# Fitting an antibody to a NifU C-terminal domain protein

Exposed hydrophobic side chains lay beside an arginine and an aspartate at this site on the NIF system FeS cluster assembly NifU C-terminal domain-containing protein. The chemical problem was to cover a greasy surface without stranding neighboring charges away from water. All structures and binding effects here were computed, and none was tested experimentally.

Target: MHEQVQEALNKLRPFLLRDGGDVELVEVNDGIVRLRLLGACGSCPSSMITLKAGIERALVSAVPGVREIEQIV

Starting antibody Fv: VH: QVQLVQSGAEVKKPGSSVKVSCKASGYTFTDYYISWVRQAPGQGLEYLGIIRPNIGGANYNEKFKGRVTITADKSTSTAYMELSSLRSEDTAVYYCAREPRFPDSEDVGMDVWGQGTMVTVSS VL: DVVMTQSPLSLPVTLGQPASISCRSSQSFVDKNDDALFYWFQQRPGQSPRRLIYKVSDRDSGVPDRFSGSGSGTDFTLKISRVEAEDVGVYYCMQIHGTTYTFGQGTKLEIK

Predicted starting complex, target first:
Amino acid sequence: MHEQVQEALNKLRPFLLRDGGDVELVEVNDGIVRLRLLGACGSCPSSMITLKAGIERALVSAVPGVREIEQIV
Amino acid sequence: QVQLVQSGAEVKKPGSSVKVSCKASGYTFTDYYISWVRQAPGQGLEYLGIIRPNIGGANYNEKFKGRVTITADKSTSTAYMELSSLRSEDTAVYYCAREPRFPDSEDVGMDVWGQGTMVTVSS
Amino acid sequence: DVVMTQSPLSLPVTLGQPASISCRSSQSFVDKNDDALFYWFQQRPGQSPRRLIYKVSDRDSGVPDRFSGSGSGTDFTLKISRVEAEDVGVYYCMQIHGTTYTFGQGTKLEIK
């Protein structure tokens, strides 16, 4: 699952890089994906909520068994 | 109807500056980015930079860093591109284009274009 | 520096026949899958560019289904199944790498 999640995140990274941000995969455990939002992506709470929801939707859709994401500070 | 309407044609001398406006209508201005592209006569397209109107942040093509300034006025839904120290090779049609934001859309990239502004640099 | 190379640069085609335009990137973000940020634009004579295709193969609203995009990695193709008179113009590929937008040099499509 970790490899599938990393692959799915890599497909999202171009969108984040365009906006001056990035994402780092920390771990995948029991369908929970723990990740860190970097750069501009990690600096605005309201933008972060929308971005987190979008990433979660993409991962749940792309990787069987993913249930949710958890942002690590 | 989504529209980007640009300011009129300009004739400039070398060494001067030009500021082109791009007025947006038919959508929420701060929900999208505005990018700028130019096209010299008979040539292809060249990217200049982009602005995020909601926060005012801009990124530039390194080729033009130091000469191009991109700004936005949220109260008038208008983006601006200013090019300084003009040279004859800056003669081109200058376009603005709208870009959706991720994650609001994966349909990012220049989805709506302005009509273009001809800038002629000659002595 | 990324270079996008289109082939052919000039494409005369008989009305009703298929057309194919190739675009090759000098650099691939294969592991990152830059395909999500690959586009085709059409510029008719005297007009602004118009986006035709985004995400390699997704047609923009109002784009006829005779236009199709395909490809991955460094090699991408725009196909027109049956060329019509309104298809005359210049076609550009474009890809975004990080914050850098790079256009191909253009392919001029003409009816012969």
């Amino acid at each position: 699952m970790h490899e599938q999640v990393q692959e799915a995140l890599n497909k999202l990274r171009p969108f984040l890089l365009r906006d001056g941000g990035d994402v780092e995969l920390v771990e995948v455990n029991d369908g929970i994906v723990r990740l860190r939002l970097l750069g501009a992506c990690g600096s605005c709470p309201s933008s972060m909520i929308t971005l987190k929801a979008g990433i979660e939707r993409a991962l749940v859709s792309a990787v069987p068994g993913v249930r949710e994401i958890e942002q690590i500070v | 109807q989504v529209q980007l309407v640009q300011s009129g044609a300009e004739v400039k001398k070398p060494g001067s500056s030009v500021k082109v406006s791009c007025k947006a209508s038919g959508y929420t201005f701060t929900d999208y980015y505005i990018s700028w592209v130019r096209q010299a006569p008979g040539q292809g397209l060249e990217y200049l930079g982009i602005i995020r109107p909601n926060i005012g942040g801009a990124n530039y093509n390194e080729k033009f860093k130091g000469r191009v300034t991109i700004t936005a006025d949220k109260s008038t839904s208008t983006a601006y591109m200013e090019l300084s120290s003009l040279r004859s090779e800056d003669t081109a049609v200058y376009y603005c284009a709208r870009e959706p934001r991720f994650p609001d859309s994966e349909d990012v990239g220049m989805d709506v274009w302005g009509q273009g502004t001809m800038v002629t640099v000659s002595s | 520096d990324v270079v996008m190379t289109q082939s052919p640069l000039s494409l005369p085609v008989t009305l009703g026949q298929p057309a194919s335009i190739s675009c090759r990137s000098s650099q691939s973000f294969v592991d990152k899958n830059d395909d999500a940020l690959f586009y085709w634009f059409q510029q008719r004579p005297g007009q602004s560019p118009r986006r035709l295709i985004y995400k390699v193969s997704d047609r923009d609203s109002g784009v006829p289904d005779r236009f199709s995009g395909s490809g991955s990695g460094t090699d991408f193709t725009l196909k027109i199944s049956r060329v019509e008179a309104e298809d005359v113009g210049v076609y550009y590929c474009m890809q975004i790498h990080g914050t850098t937008y790079t256009f191909g040099q253009g392919t001029k499509l003409e009816i012969k």

HC and LC mark the antibody's heavy and light chains, each numbered sequentially. Residues without a chain label belong to the target.

## CDR-H1, CDR-H3 and the target helices

Combining HC Y33N with HC D104W gave a design that ranked far worse than the start. HC Tyr33 had rested against Arg18 and hydrogen-bonded to Asp19, while HC Asp104 had grazed Thr50. No reliable pose emerged to explain the loss, and the start remained the working design.

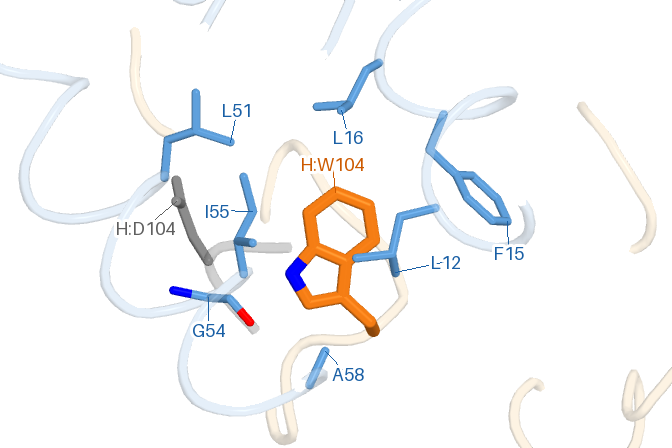
HC D104W is overlaid near target Phe15, Leu51 and Ile55, with the old side chain gray, the new one orange and target residues blue. Dashes in these pictures mark polar contacts in a single prediction; the text follows the consensus of the predictions, so the two can differ.

With HC F102Q, HC P103T and LC I96E, predicted affinity was far lower. In CDR-H3, HC Phe102 had nestled among Leu12, Phe15, Leu16 and Leu51, and HC Pro103 against Thr50, Leu51 and Gly54. LC Ile96 had flanked Arg18. Polar replacements probably suited the hydrophobic patch poorly, although the new geometry was uncertain.

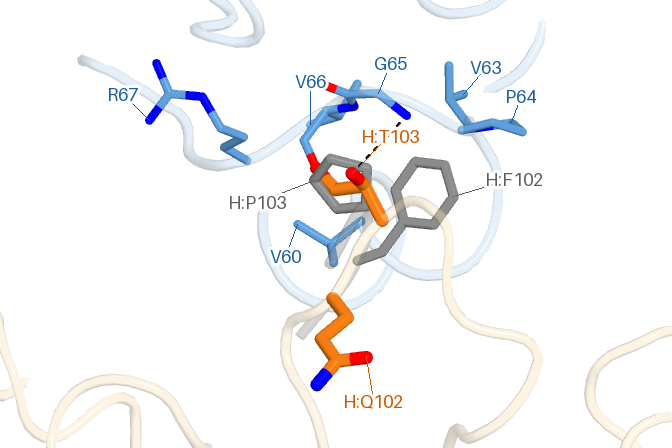
HC P103T and HC F102Q are overlaid near target Val60, Val63 and Pro64.

The modelled interface improved with HC G57S, HC D104W and LC Y101A, and all three were carried forward. HC Trp104 laid its broad ring against Thr50, which the aspartate had scarcely reached. HC position 57 still lacked a steady contact, and LC position 101 still only brushed Arg18. Elsewhere, HC Arg52 gained hydrogen bonds to the Arg18 and Asp19 backbone, while HC Pro100 lost its bond to Arg18. The added packing may have helped, but no substitution was isolated.

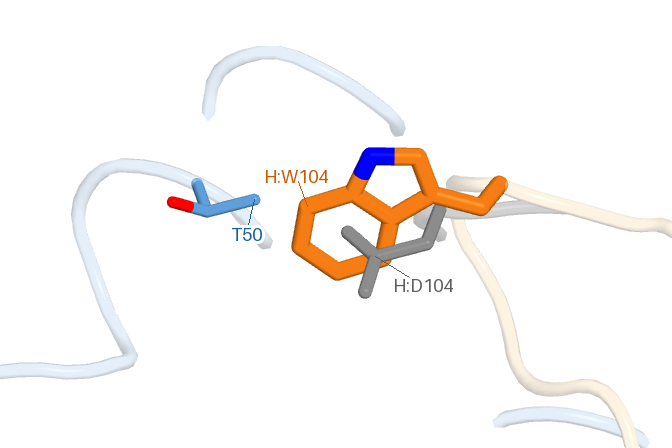
HC D104W appears beside target Thr50.

## Around Arg18 and Asp19

Together, HC S35G, HC I50V and LC A101G were expected to hurt. Each shortened a side chain at the edge of Arg18 and removed a faint contact. The pose shifted, and HC Arg52 released Asp19, although HC Asn54 and HC Arg101 engaged it instead. The trimming may have left too much space around Arg18.

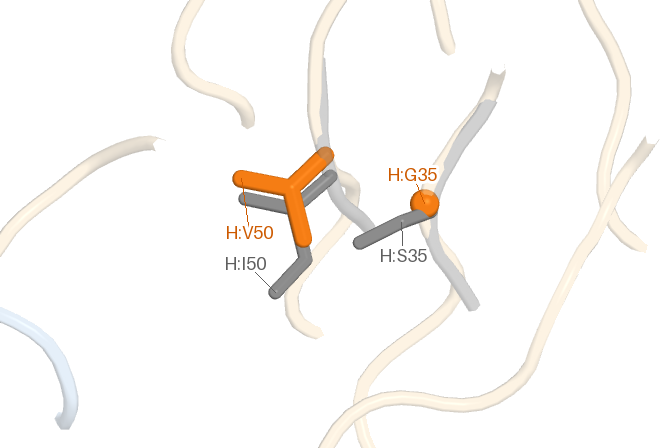
HC I50V and HC S35G are overlaid, with no target residue close enough to draw.

Pairing HC Y33N with LC I96A ranked better and gave the new working design. HC Asn33 gave up the tyrosine's packing but kept a hydrogen bond to Asp19, while LC Ala96 largely withdrew from Arg18. HC Arg101 gained a salt bridge to Asp19, and framework residue HC Tyr47 a hydrogen bond to Arg18, which perhaps outweighed the lost packing. HC Asn33 and HC Trp104 had fared badly together in the starting background, so their value apparently depended on the surrounding residues.

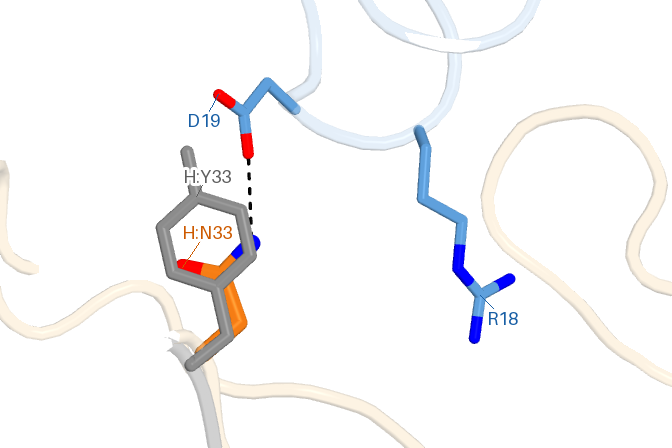
HC Y33N is shown with target Arg18 and Asp19.

A design carrying HC E99D, HC E106W and HC V108Y was far inferior by the score. HC Glu99 had formed a salt bridge with Arg18, HC Glu106 had lain against Phe15, and HC Val108 against Arg18. The complex could not be placed with confidence. Aspartate may have been too short for the bridge, or the aromatic rings too bulky.

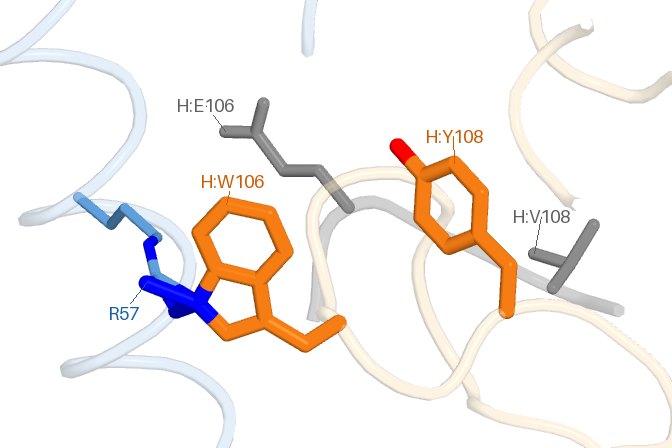
HC E106W and HC V108Y are overlaid near target Arg57.

After HC N33R, LC D34I and LC G98Y, the modelled interface deteriorated sharply. HC Arg33 replaced a hydrogen bond to Asp19 with a salt bridge, but brought positive charge close to Arg18, and HC Arg52 lost both bonds to the target backbone. LC Ile34 and LC Tyr98 added packing on Pro14 and Leu17, respectively, while LC Leu37 left Phe15. Repulsion and lost contacts plausibly cost more than the gains were worth.

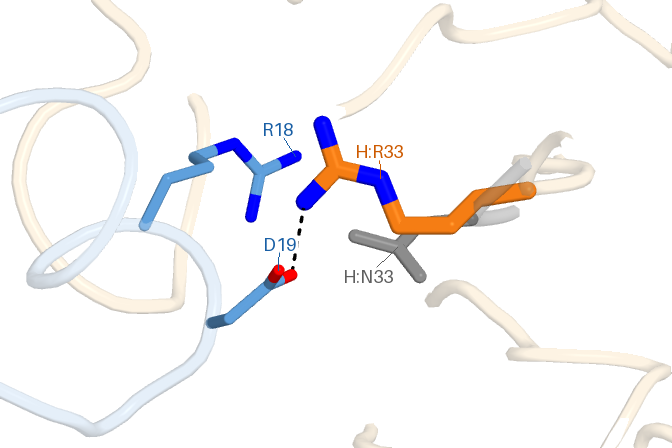
HC N33R is drawn with target Arg18 and Asp19.

## The hydrophobic patch and its borders

HC P103A with LC G98A ranked far worse. HC Pro103 had sat against Thr50 and Gly54, whereas its replacement met Phe15 in a shifted pose. LC Ala98 pressed on Leu17, which the glycine had only skimmed, but HC Phe102 lost Leu12 and Phe15. Proline restricts backbone motion, so it may have held the neighboring phenylalanine in place.

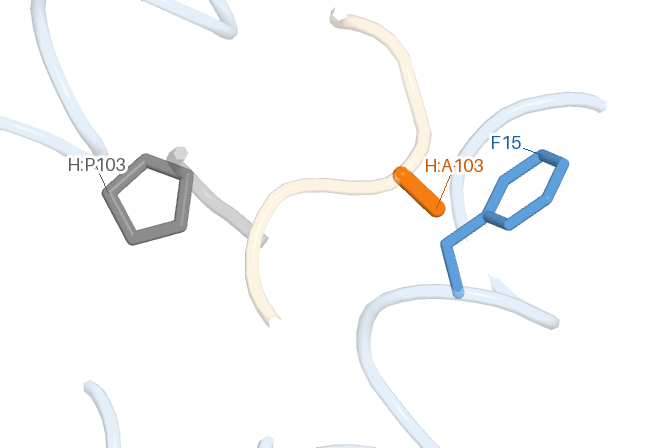
HC P103A is overlaid beside target Phe15.

Introducing HC I50E and LC N33E made predicted affinity much lower. HC Ile50 had bordered Arg18, and LC Asn33 had leaned on Lys11. Glutamates near these positive residues might look attractive, yet no dependable pose resulted. One possible reason was the cost of stripping water from a carboxylate without forming a well-aligned salt bridge.

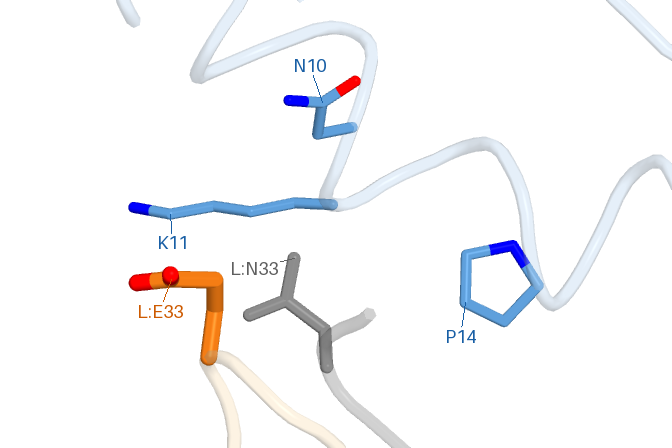
LC N33E appears with target Asn10, Lys11 and Pro14.

HC F102R, HC W104V and LC G98L were expected to hurt greatly. In the working design, HC Phe102 contacted Leu12, Phe15, Leu16, Leu51, Gly54 and Ile55, HC Trp104 covered Thr50, and LC Gly98 lay near Leu17 and Arg18. The new contacts were unresolved, but a charged arginine seemed a poor match for that hydrophobic pocket.

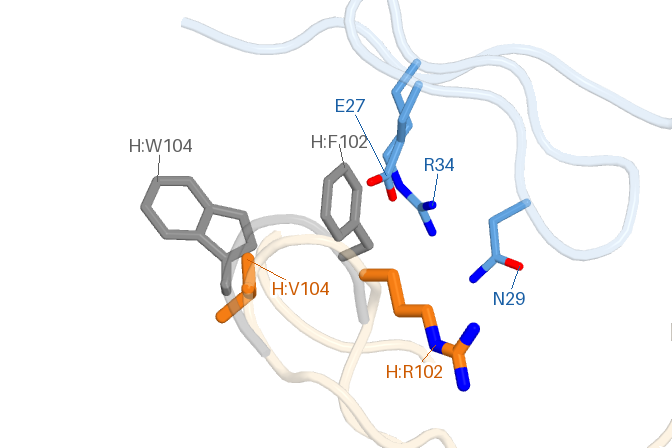
HC F102R and HC W104V are overlaid near target Glu27, Asn29 and Arg34.

The combination of HC F102L, HC V108L and LC K32I was markedly inferior by the score. LC Lys32 had made no steady contact, while the HC substitutions preserved hydrophobicity in the pocket and beside Arg18. With no trustworthy pose, the result only suggested that shape mattered too, since leucine lacks phenylalanine's flat ring and reaches farther than valine.

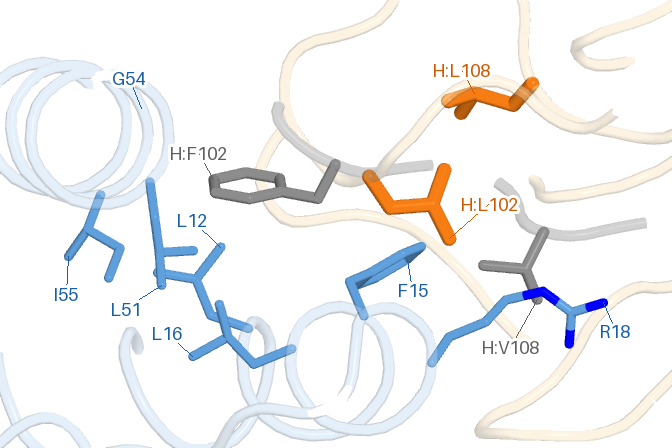
HC F102L and HC V108L are shown with target Leu12, Phe15, Arg18 and Leu51.

## The light-chain loops and neighboring CDR-H3

LC D34T and LC A96I gave higher predicted affinity, and both entered the working design. The restored LC Ile96 packed against Arg18 where alanine had hardly reached, and LC Thr34 lightly met Asn10 and Lys11, unlike the aspartate. HC Ser35 and the LC Thr99 backbone gained hydrogen bonds to Arg18, suggesting a snugger enclosure of that residue.

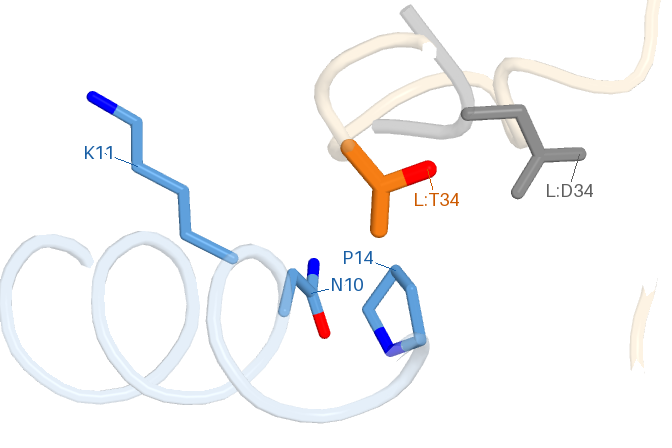
LC D34T is overlaid near target Asn10, Lys11 and Pro14.

With LC T34V and LC T99I, the ranking was essentially unchanged, and neither was kept. LC Val34 exchanged faint contacts for packing on Leu17, and HC Arg52 gained a salt bridge to Asp19. LC Ile99 retained the backbone hydrogen bond to Arg18, which may explain why a different side chain was tolerated.

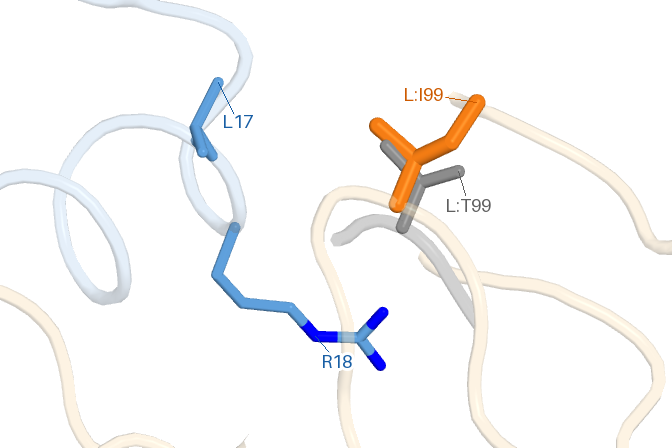
LC T99I appears beside target Leu17 and Arg18.

On adding HC D107E, LC G98I and LC T100Y, the modelled interface deteriorated. HC position 107 still only grazed Phe15, and LC Ile98 kept its backbone bond to Arg18 while gaining contact with Leu17. However, LC Tyr100 and HC Ser35 no longer hydrogen-bonded to Arg18, and HC Val108 left Phe15. The extra packing apparently failed to repay these losses.

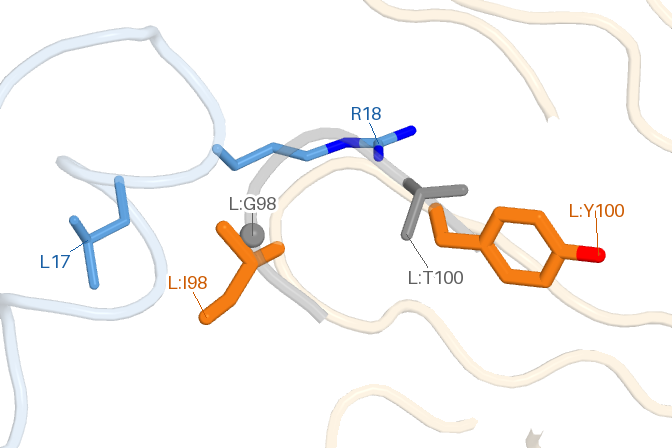
LC G98I and LC T100Y are drawn with target Leu17 and Arg18.

The design with HC F102H and HC V108E ranked far worse. HC Phe102 had filled the hydrophobic pocket, and HC Val108 had spanned Phe15 and Arg18. No convincing arrangement was found, but a polar ring and a carboxylate probably served these packing roles poorly.

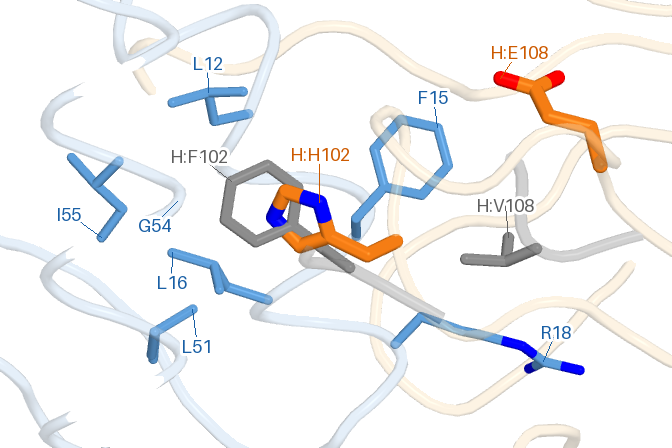
HC F102H and HC V108E are shown with target Phe15, Leu16, Arg18 and Leu51.

## What the site wanted from a binder

The best design carried HC Y33N, HC G57S, HC D104W, LC D34T and LC Y101A. It ranked far better than the start, with moderate confidence in its predicted interface.

Best design: VH: QVQLVQSGAEVKKPGSSVKVSCKASGYTFTDYNISWVRQAPGQGLEYLGIIRPNIGSANYNEKFKGRVTITADKSTSTAYMELSSLRSEDTAVYYCAREPRFPWSEDVGMDVWGQGTMVTVSS VL: DVVMTQSPLSLPVTLGQPASISCRSSQSFVDKNTDALFYWFQQRPGQSPRRLIYKVSDRDSGVPDRFSGSGSGTDFTLKISRVEAEDVGVYYCMQIHGTTATFGQGTKLEIK

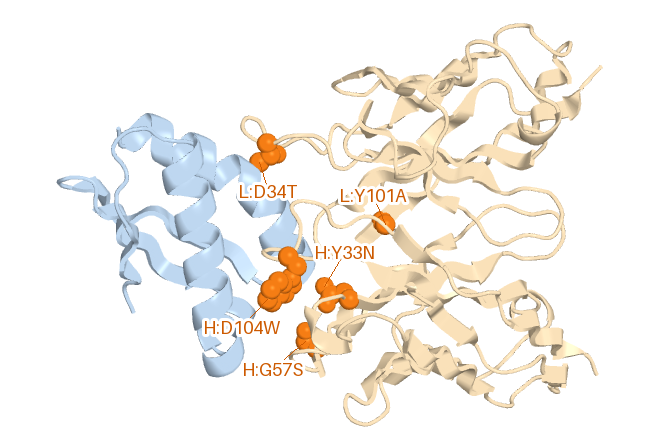
The whole complex shows the target in pale blue and the binder in pale orange, with side chains that differ from the start as orange spheres.

The predictions favored a hydrophobic CDR-H3, with HC Phe102 in the pocket, rigid HC Pro103 beside it, HC Trp104 on Thr50 and compact HC Val108 against Phe15 and Arg18. Around Arg18, they favored a salt bridge from HC Glu99, nonpolar walls from HC Ile50 and LC Ile96, and hydrogen bonds from HC Ser35, HC Tyr47 and the CDR-L3 backbone. Asp19 was best served by neutral HC Asn33 together with HC Arg52 and HC Arg101.

The predictions disfavored designs that replaced HC Phe102 or HC Pro103, enlarged or charged HC Val108, put arginine at HC position 33, or gave LC Gly98 a side chain. Extra glutamates near Arg18 also fared poorly. Because substitutions always came in groups, each of these preferences remained an inference.